Designing an antibody against a Methylobacterium PHA accumulation regulator domain protein

The target is a PHA accumulation regulator DNA-binding N-terminal domain-containing protein from Methylobacterium, and the sequence shown may be one domain of it. The site spans strands and adjoining loops, where three tyrosines lie among charged side chains.

Target sequence: MPRKKPQPILQLRRYAGSRLYDPDSKTYISAEDLQRFRMEGHRISVRDVETGQDVTEACINYRIH

Starting antibody Fv: VH: EVQLVQSGAEVKKPGSSVKVSCKASGGTFSRHAISWVRQAPGQGLEWMGVIILILDEINYAQKFQGRVTITADESTSTAYMELSSLRSEDTAVYYCAREGEGGPPFSIQYWGQGTLVTVSS VL: NFMLTQPHSVSESPGKTVTISCTRSSGKIEYAGVQWYQQRPGSAPTTVIYEDKKRPSGVPDRFSGSIDSSSNSASLTISGLKTEDEADYYCQSLDLSNGYLVFGGGTKLTVL

Predicted starting complex, target first:
Amino acid sequence: MPRKKPQPILQLRRYAGSRLYDPDSKTYISAEDLQRFRMEGHRISVRDVETGQDVTEACINYRIH
Amino acid sequence: EVQLVQSGAEVKKPGSSVKVSCKASGGTFSRHAISWVRQAPGQGLEWMGVIILILDEINYAQKFQGRVTITADESTSTAYMELSSLRSEDTAVYYCAREGEGGPPFSIQYWGQGTLVTVSS
Amino acid sequence: NFMLTQPHSVSESPGKTVTISCTRSSGKIEYAGVQWYQQRPGSAPTTVIYEDKKRPSGVPDRFSGSIDSSSNSASLTISGLKTEDEADYYCQSLDLSNGYLVFGGGTKLTVL
């Protein structure tokens, strides 16, 4: 009987309106990295550090092509 | 160990350009921000701009917009800063500076030795 | 745009403790983090504090950093002062609106 396994959420920060940063791996996240993570089934959450707002949809929609 | 080695001192005439190099060793070049910071004699530190290759980002301080060009060559792990239309007040020590491993994207941990650029007639 | 304001100079005797302040004029200082750099005469700067209070490897634990949210300021504290601590000290933060690094004006520490 297969069990549902939740994928961990990649919790990213957005600095200066554009710079995506992963505080767990301590590295920048490029547009190519983000696309790869999504293709690997990771769920993405992005929070803007200046406003505190969730900007996930803006970051994902802008960078998917 | 990460090291930043800069090109040697230069003497320039007003109106000319200077290009300073900064070779990084001992780390991953494209994933770290390289900033350029200058210091005029007896003065404080002044940020000029940054390049972050993995993000395709180059950002210049407003004061230098139009006169500064920051580039990098990943194959040689070398960043460059070119300042044009030089004036006597551009006489300064120019530093390259790299963010630290595992730190936030805006903390500098490694500094080059500095490059003195003297602008005189 | 914001400014980081530091005292122009501070002085203290060997073995004592000194604190150098860094006040941010706008935007919350705790959101962007604060770095501190030491520059001895004739030398390149070196980093002594990053992310408010973290020390790079090789920086002695008598260097410490702190944030005071109510005054929107950071502090560098150096205990057990040594003559080799005589240097200029700069704070630095990030402008979150444009990605610029902003330096304080610097503080000259004299150890008498």
């Amino acid at each position: 009987m297969p069990r549902k396994k939740p994928q961990p959420i990649l919790q990213l920060r957005r600095y200066a309106g554009s710079r995506l940063y992963d505080p767990d791996s301590k590295t920048y996240i490029s547009a190519e990295d983000l696309q790869r993570f999504r293709m690997e089934g990771h769920r993405i959450s992005v929070r803007d550090v200046e406003t505190g707002q969730d900007v996930t949809e803006a970051c994902i929609n802008y960078r998917i092509h | 160990e990460v090291q930043l080695v800069q090109s040697g001192a230069e003497v320039k005439k007003p109106g000319s350009s200077v290009k300073v190099s900064c070779k990084a060793s001992g780390g991953t070049f494209s994933r770290h921000a390289i900033s350029w910071v200058r210091q005029a004699p007896g003065q404080g530190l002044e940020w000029m701009g940054v390049i972050i290759l993995i993000l395709d980002e180059i950002n210049y301080a407003q004061k230098f917009q139009g006169r500064v060009t920051i580039t990098a060559d990943e194959s040689t792990s070398t960043a460059y800063m070119e300042l044009s239309s030089l004036r006597s007040e551009d006489t300064a020590v120019y530093y390259c500076a790299r963010e630290g491993e595992g730190g936030p994207p805006f903390s500098i941990q490694y500094w080059g030795q500095g490059t003195l650029v003297t602008v005189s007639s | 745009n914001f400014m980081l304001t530091q005292p122009h100079s501070v002085s203290e005797s060997p073995g004592k403790t000194v604190t150098i302040s860094c006040t941010r004029s706008s935007g919350k200082i705790e959101y962007a983090g604060v770095q501190w750099y030491q520059q001895r005469p004739g030398s390149a700067p070196t980093t002594v504090i990053y992310e408010d209070k973290k020390r790079p490897s090789g920086v002695p634990d008598r260097f410490s950093g702190s944030i005071d949210s109510s005054s929107n300021s950071a502090s560098l504290t150096i205990s057990g002062l040594k003559t080799e601590d005589e240097a200029d000290y700069y704070c630095q933060s990030l402008d979150l609106s444009n990605g610029y690094l902003v330096f304080g004006g610097g503080t000259k520490l004299t150890v008498l």

Binder residues carry H: for the heavy chain or L: for the light chain, while target residues have no prefix. Numbering is sequential along each chain. All structures here are computed, and every verdict on binding is a prediction drawn from a modelled interface, with nothing measured.

At the start, CDR-H2 lies against the target's Arg19 and Tyr28, and CDR-H3 covers Tyr15, Tyr21 and Tyr28. CDR-H1 reaches Tyr28 and Asp33, and CDR-L3 meets Arg19, Val49 and Glu50.

1. Is changing H:asparagine 59 to aspartate and H:glycine 102 to proline enhancing, neutral or detrimental for affinity? Enhancing, by prediction. In CDR-H2, H:Asn59 only grazes Arg19, whereas the negative aspartate forms a salt bridge with it. In CDR-H3, H:Pro102 makes little contact, and its neighbours lose hydrogen bonds to Tyr21 and Tyr28. Charge pairing or a stiffer loop could help, but this candidate cannot separate them. Both changes enter the running best.

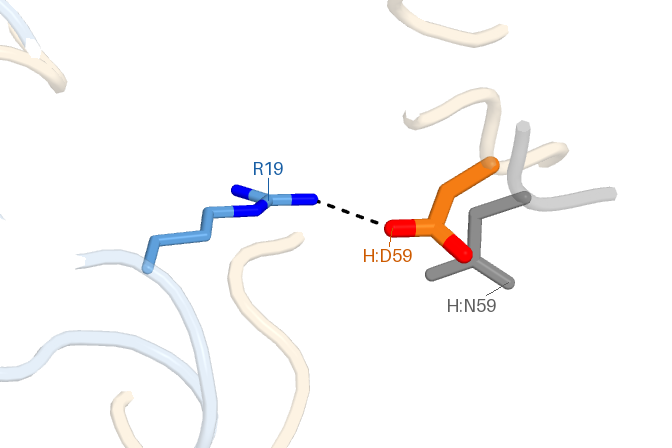
H:asparagine 59 to aspartate beside Arg19, with the old side chain gray, the new one orange and the target's residues blue. These views use one predicted model apiece and draw its polar contacts as dashes; some don't hold up in repeat predictions, and the text doesn't count them.

2. What verdict describes the predicted binding consequence of H:arginine 31 to lysine? Decline. This CDR-H1 position keeps its packing on Thr27 and its backbone pairing with Tyr28, but loses a salt bridge to Asp33 and a side-chain hydrogen bond to the Tyr28 backbone. Arginine's longer, branched tip apparently supplies more than positive charge, and it stays.

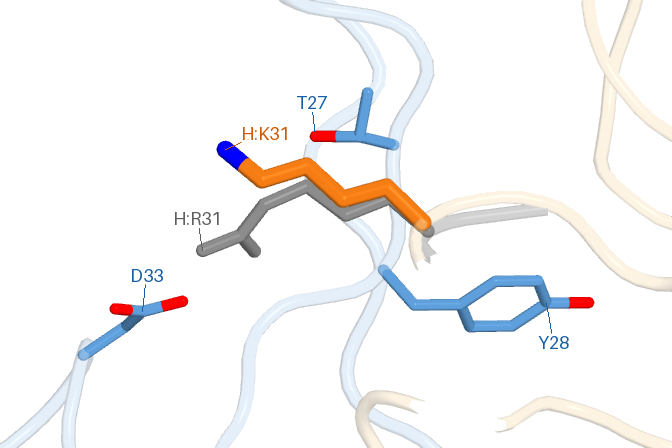
H:arginine 31 to lysine, with the target's Thr27, Tyr28 and Asp33.

3. What would you expect L:leucine 96 to tryptophan, with L:asparagine 98 to tryptophan, to do to binding? Probably weaken it greatly, the prediction says. In CDR-L3, L:Trp96 rests on Val49 and Glu50 as leucine does, while position 98 goes from brushing Ala16 and Arg19 to having no lasting partner. L:Leu94 also leaves Tyr15. The added bulk may distort the loop, though neither change can be blamed alone. Both are dropped.

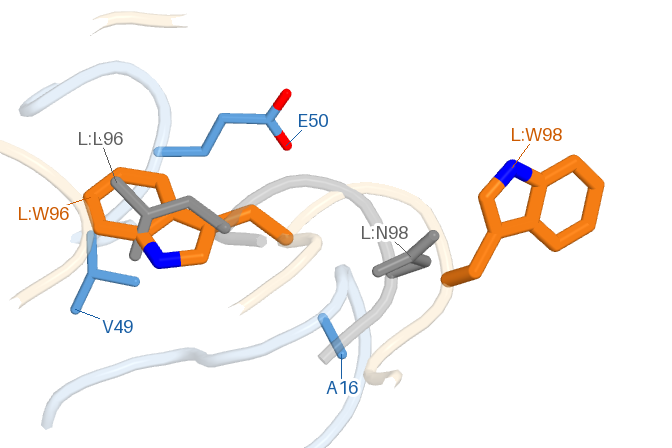
L:leucine 96 and L:asparagine 98 to tryptophan, with the target's Ala16, Val49 and Glu50.

4. Is H:alanine 33 to glycine an upgrade over the running best? Yes, it is a predicted upgrade. Either residue at this CDR-H1 position only skims Tyr28, and L:Leu94 loses its packing on Tyr15, so the contacts do not explain the gain. Removing a methyl group may give the loop room to settle. H:Gly33 is carried forward.

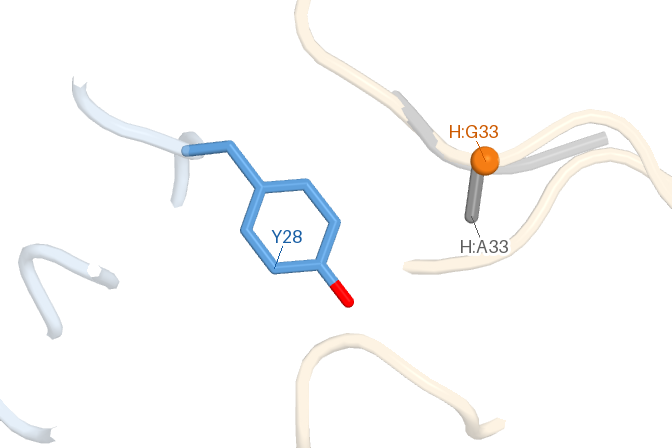
H:alanine 33 to glycine beside the target's Tyr28.

5. In short, what is the expected effect of L:leucine 96 to asparagine? It is expected to diminish binding. The amide hydrogen-bonds to Glu50 and the Ala16 backbone, but leucine's packing on Val49 disappears, as does the backbone hydrogen bond from L:Gly99 to Arg19. The new bonds may not repay those losses and the cost of taking an amide out of water. Leucine stays.

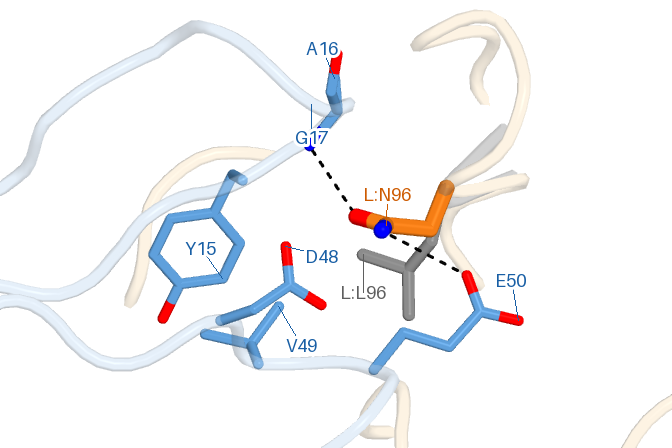
L:leucine 96 to asparagine among target residues including Ala16, Val49 and Glu50.

6. How would you classify H:isoleucine 52 to threonine: enhancing, neutral or detrimental? Strongly detrimental to predicted affinity. In CDR-H2, isoleucine lies against both Arg19 and Tyr28, while the smaller, more polar threonine reaches only Tyr28. That tyrosine also loses its packing with H:Ile54 and its backbone pairing with H:Arg31. Isoleucine seems to support a whole nonpolar patch, and it is retained.

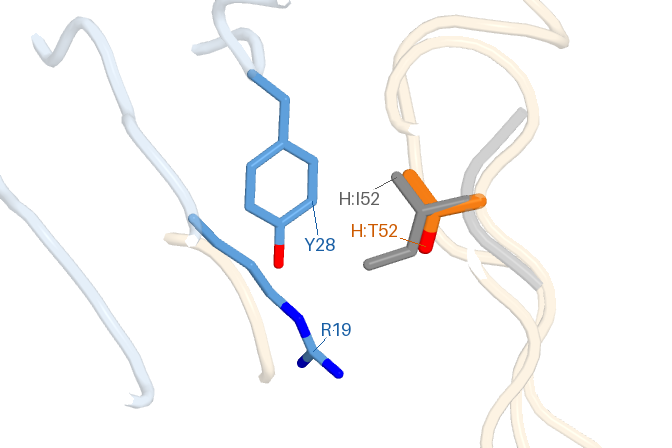
H:isoleucine 52 to threonine, with the target's Arg19 and Tyr28.

7. What is the modelled binding consequence of H:proline 105 to phenylalanine? None. The CDR-H3 proline touches Tyr15, Tyr21 and Tyr28, whereas phenylalanine finds no stable contact, and H:Arg31 loses contacts with Thr27 and Tyr28. However, H:Glu99 engages Tyr28 and H:Pro102 meets Lys26, so rearrangement may compensate. The running best keeps proline.

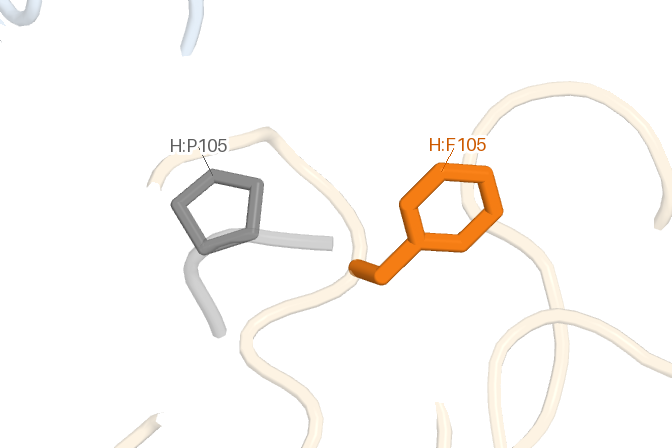
H:proline 105 to phenylalanine, with the old binder laid onto the new pose and no target residue near enough to draw.

8. What, if anything, would you expect L:glycine 99 to tyrosine to do to binding? Probably weaken it sharply, by prediction. The new CDR-L3 ring contacts Tyr15, Ala16 and Glu50 and hydrogen-bonds to Glu50, and the heavy chain gains polar contacts. Yet glycine's backbone bond to Arg19 is lost, and H:Pro105 comes off all three tyrosines. The ring plausibly crowds the existing interface, so more contacts at one position can mislead. Glycine stays.

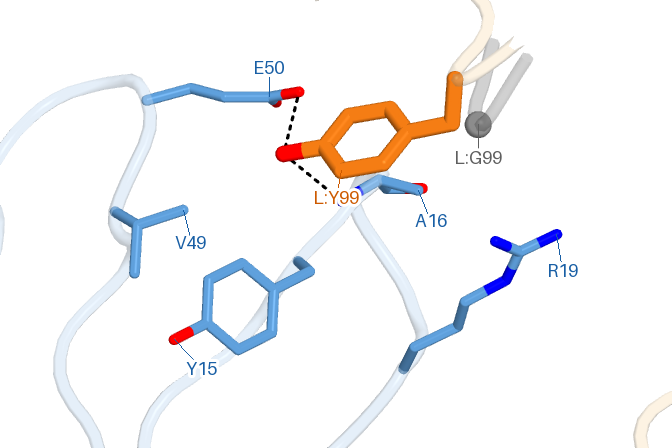
L:glycine 99 to tyrosine, with the target's Tyr15, Ala16, Arg19, Val49 and Glu50.

9. Does H:isoleucine 54 to tyrosine upgrade the running best? No, it is a large predicted downgrade. Tyrosine preserves this CDR-H2 position's contact with Tyr28 and extends to Ser30 and Asp33, hydrogen-bonding to the latter. Meanwhile H:Arg31 loses its hold on Thr27 and the Tyr28 backbone, which suggests that the ring intrudes on CDR-H1. The change is discarded.

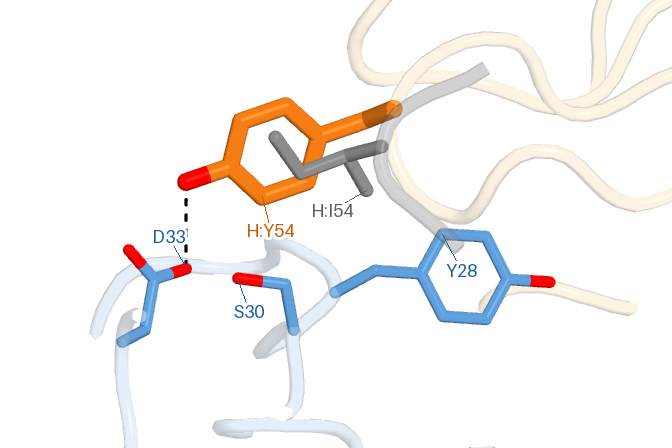
H:isoleucine 54 to tyrosine, with the target's Tyr28, Ser30 and Asp33.

10. Briefly, what effect is expected from H:phenylalanine 106 to isoleucine? It is expected to enhance binding. Both side chains sit against Tyr15, so the differences lie elsewhere: H:Pro102 settles onto Tyr21 and Lys26, and H:Glu57 hydrogen-bonds to Ser18, while H:Arg31 releases Thr27 and Tyr28. A smaller nonpolar residue may let CDR-H3 seat more closely. H:Ile106 joins the running best.

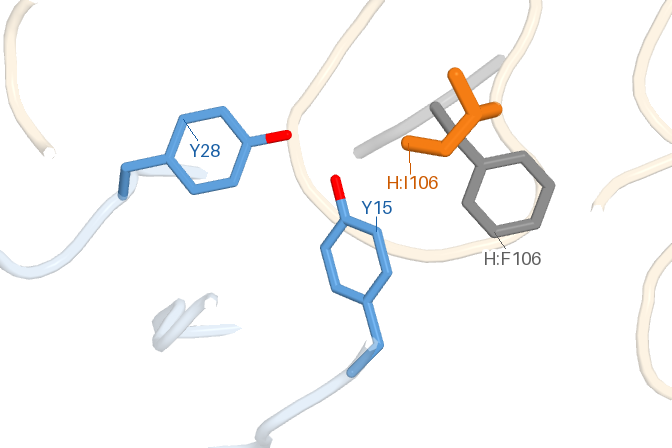
H:phenylalanine 106 to isoleucine, with the target's Tyr15 and Tyr28.

11. Is H:proline 102 to alanine, together with H:glycine 103 to leucine, enhancing, neutral or detrimental? Severely detrimental, as computed. Proline now spans Tyr21, Lys26, Thr27 and Tyr28, whereas alanine scarcely reaches Lys26. Position 103 trades faint tyrosine contacts for a backbone hydrogen bond to Tyr21, and H:Arg31 regains contacts, but H:Ile54, H:Glu57 and H:Glu101 lose some. Lost proline packing and an altered loop shape are both plausible causes. Neither change is kept.

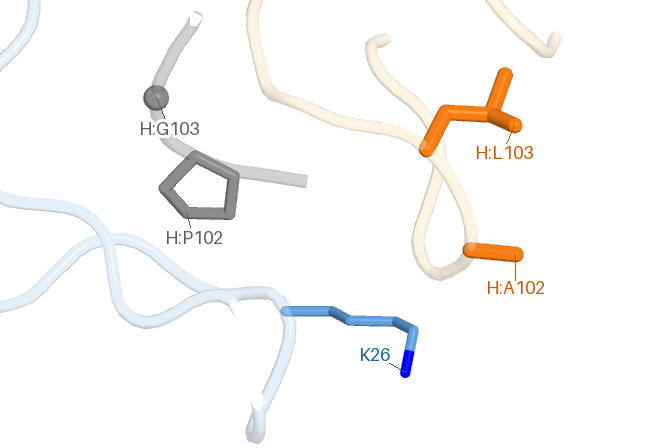
H:proline 102 to alanine and H:glycine 103 to leucine near the target's Lys26, with the old binder laid onto the new pose.

12. Which word sums up the predicted consequence of L:leucine 96 to glycine? None. Packing on Glu50 goes with the side chain, but the backbone hydrogen bond to the Ala16 backbone survives. In this running best, the main chain seems to do the useful work at this position. With nothing gained, leucine remains.

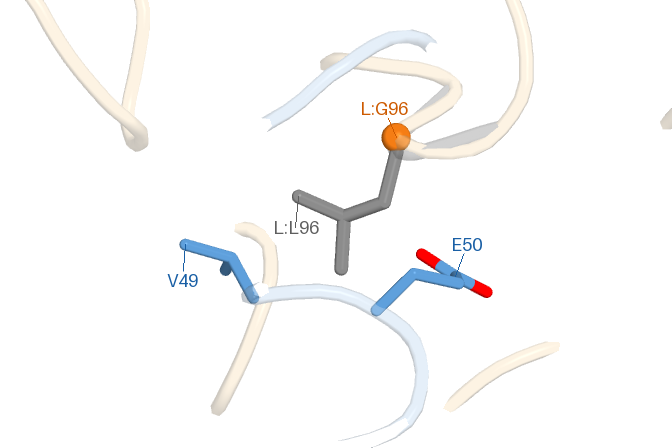
L:leucine 96 to glycine, with the target's Val49 and Glu50.

13. What would you expect from H:isoleucine 106 to leucine plus L:asparagine 98 to leucine? Probably nothing, as predicted binding is about the same. H:Leu106 still meets Tyr15, and L:Leu98 stays at the fringe of Ala16 and Arg19. L:Gly99 regains its bond to Arg19 while H:Pro104 leaves Tyr15 and Tyr21, perhaps an even trade. The running best is unchanged.

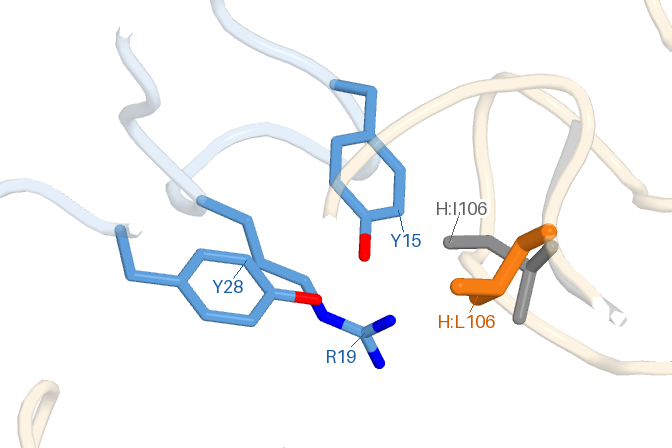
H:isoleucine 106 to leucine, with the target's Tyr15, Arg19 and Tyr28.

14. Is H:glutamate 57 to aspartate an upgrade for binding? No, it is a predicted sideways move. The shorter CDR-H2 acid exchanges a hydrogen bond to Ser18 for packing and a salt bridge with Arg19, while H:Ile54 slips off Tyr28. Since H:Asp59 already pairs with Arg19, another acid may add little. Glutamate stays.

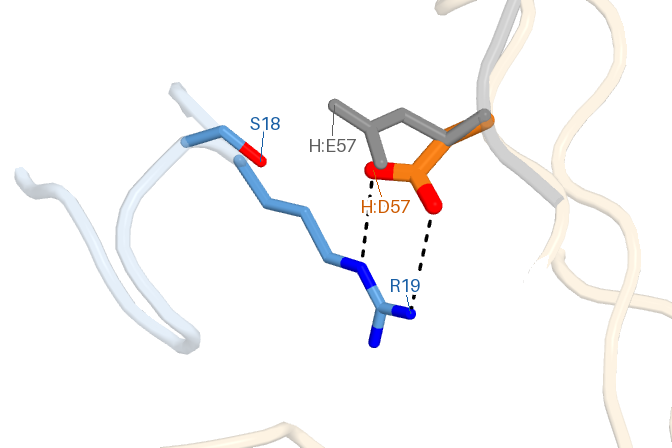
H:glutamate 57 to aspartate, with the target's Ser18 and Arg19.

15. What should H:aspartate 59 to asparagine do to binding? It is expected to have no real effect. This reversal turns the salt bridge with Arg19 into a hydrogen bond, while L:Leu96 gains Val49 and H:Pro102 loses Tyr21. A neutral polar partner appears sufficient. That hints that proline mattered more in the first candidate, although the surroundings have since changed. Aspartate is retained.

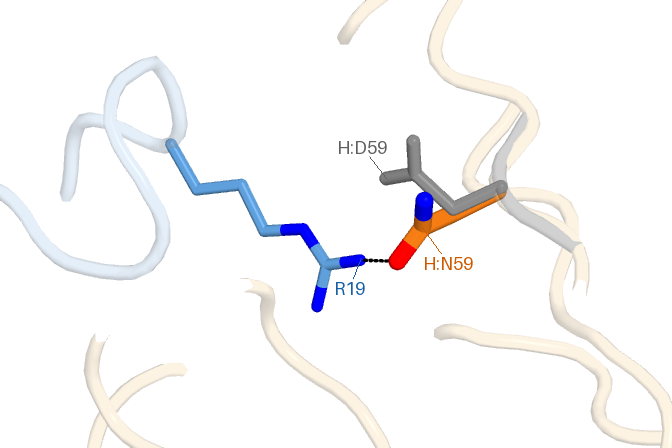
H:aspartate 59 to asparagine beside the target's Arg19.

16. Would you class H:glycine 103 to aspartate as enhancing, neutral or detrimental? Detrimental, in the prediction. Glycine lightly brushes the three tyrosines, whereas aspartate leans on Pro23. Neighbouring H:Pro104 loses Tyr15 and Val49, although L:Leu96 picks up Val49. Glycine may permit a CDR-H3 turn that a side chain disturbs, and it stays.

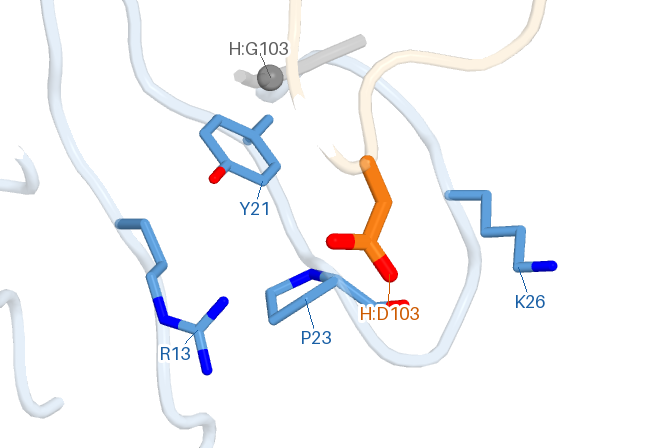
H:glycine 103 to aspartate near the target's Arg13, Tyr21, Pro23 and Lys26, with the old binder laid onto the new pose.

17. What verdict describes the computed binding consequence of H:isoleucine 106 to tyrosine? Decline. Contact with Tyr15 persists, but H:Pro102 lifts off Tyr21, Lys26 and Thr27 as H:Arg31 returns to Thr27 and Tyr28. This resembles the arrangement with phenylalanine, supporting the inference that an aromatic ring here hinders the seating of CDR-H3. Isoleucine stays.

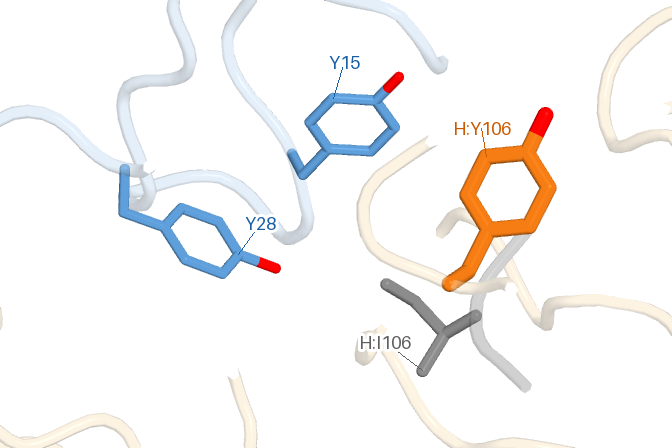
H:isoleucine 106 to tyrosine, with the target's Tyr15 and Tyr28.

The overall best is candidate 10, which carries H:Gly33, H:Asp59, H:Pro102 and H:Ile106 with the original light chain. It is predicted to bind far better than the start, and its interface is modelled with confidence.

Final design: VH: EVQLVQSGAEVKKPGSSVKVSCKASGGTFSRHGISWVRQAPGQGLEWMGVIILILDEIDYAQKFQGRVTITADESTSTAYMELSSLRSEDTAVYYCAREGEPGPPISIQYWGQGTLVTVSS VL: NFMLTQPHSVSESPGKTVTISCTRSSGKIEYAGVQWYQQRPGSAPTTVIYEDKKRPSGVPDRFSGSIDSSSNSASLTISGLKTEDEADYYCQSLDLSNGYLVFGGGTKLTVL

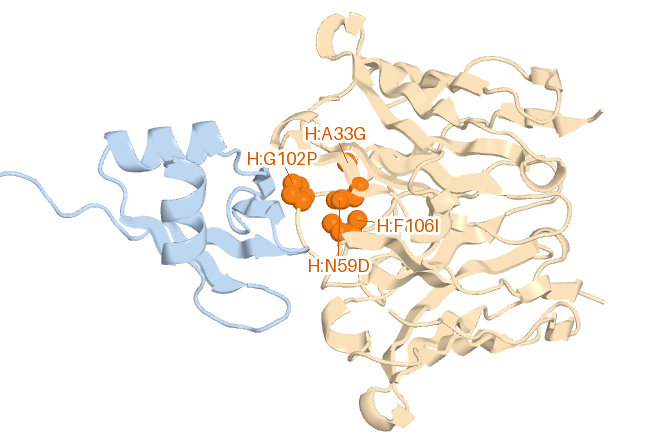
The whole final complex, with the target pale blue, the binder pale orange and the side chains that differ from the start as orange spheres.

For this target, the predictions favor compact nonpolar side chains against the tyrosines, with polar partners around them. H:Ile52, H:Ile54 and H:Leu55 cover Tyr28, with H:Ile52 and H:Leu55 also lining Arg19. H:Pro102 and H:Pro104 together span all three tyrosines, with glycine preferred between them. Tyr15 also takes L:Leu94 and an aliphatic residue at H:106, either isoleucine or apparently leucine. Glycine is favored over alanine at H:33.

Around that core, Arg19 accepts aspartate or asparagine at H:59, either acid serves at H:57, and H:Glu101 pairs with Lys26. L:96 offers its backbone to Ala16, as leucine or glycine. Arginine is preferred to lysine at H:31, at least while that loop engages the target.

The predictions disfavor aromatic rings at H:106, tyrosine at H:54 or L:99, and paired tryptophans in CDR-L3. They also disfavor threonine at H:52, asparagine at L:96 and disruption of the H:Pro102 and H:Gly103 turn. A new contact is worth judging by what its neighbours give up.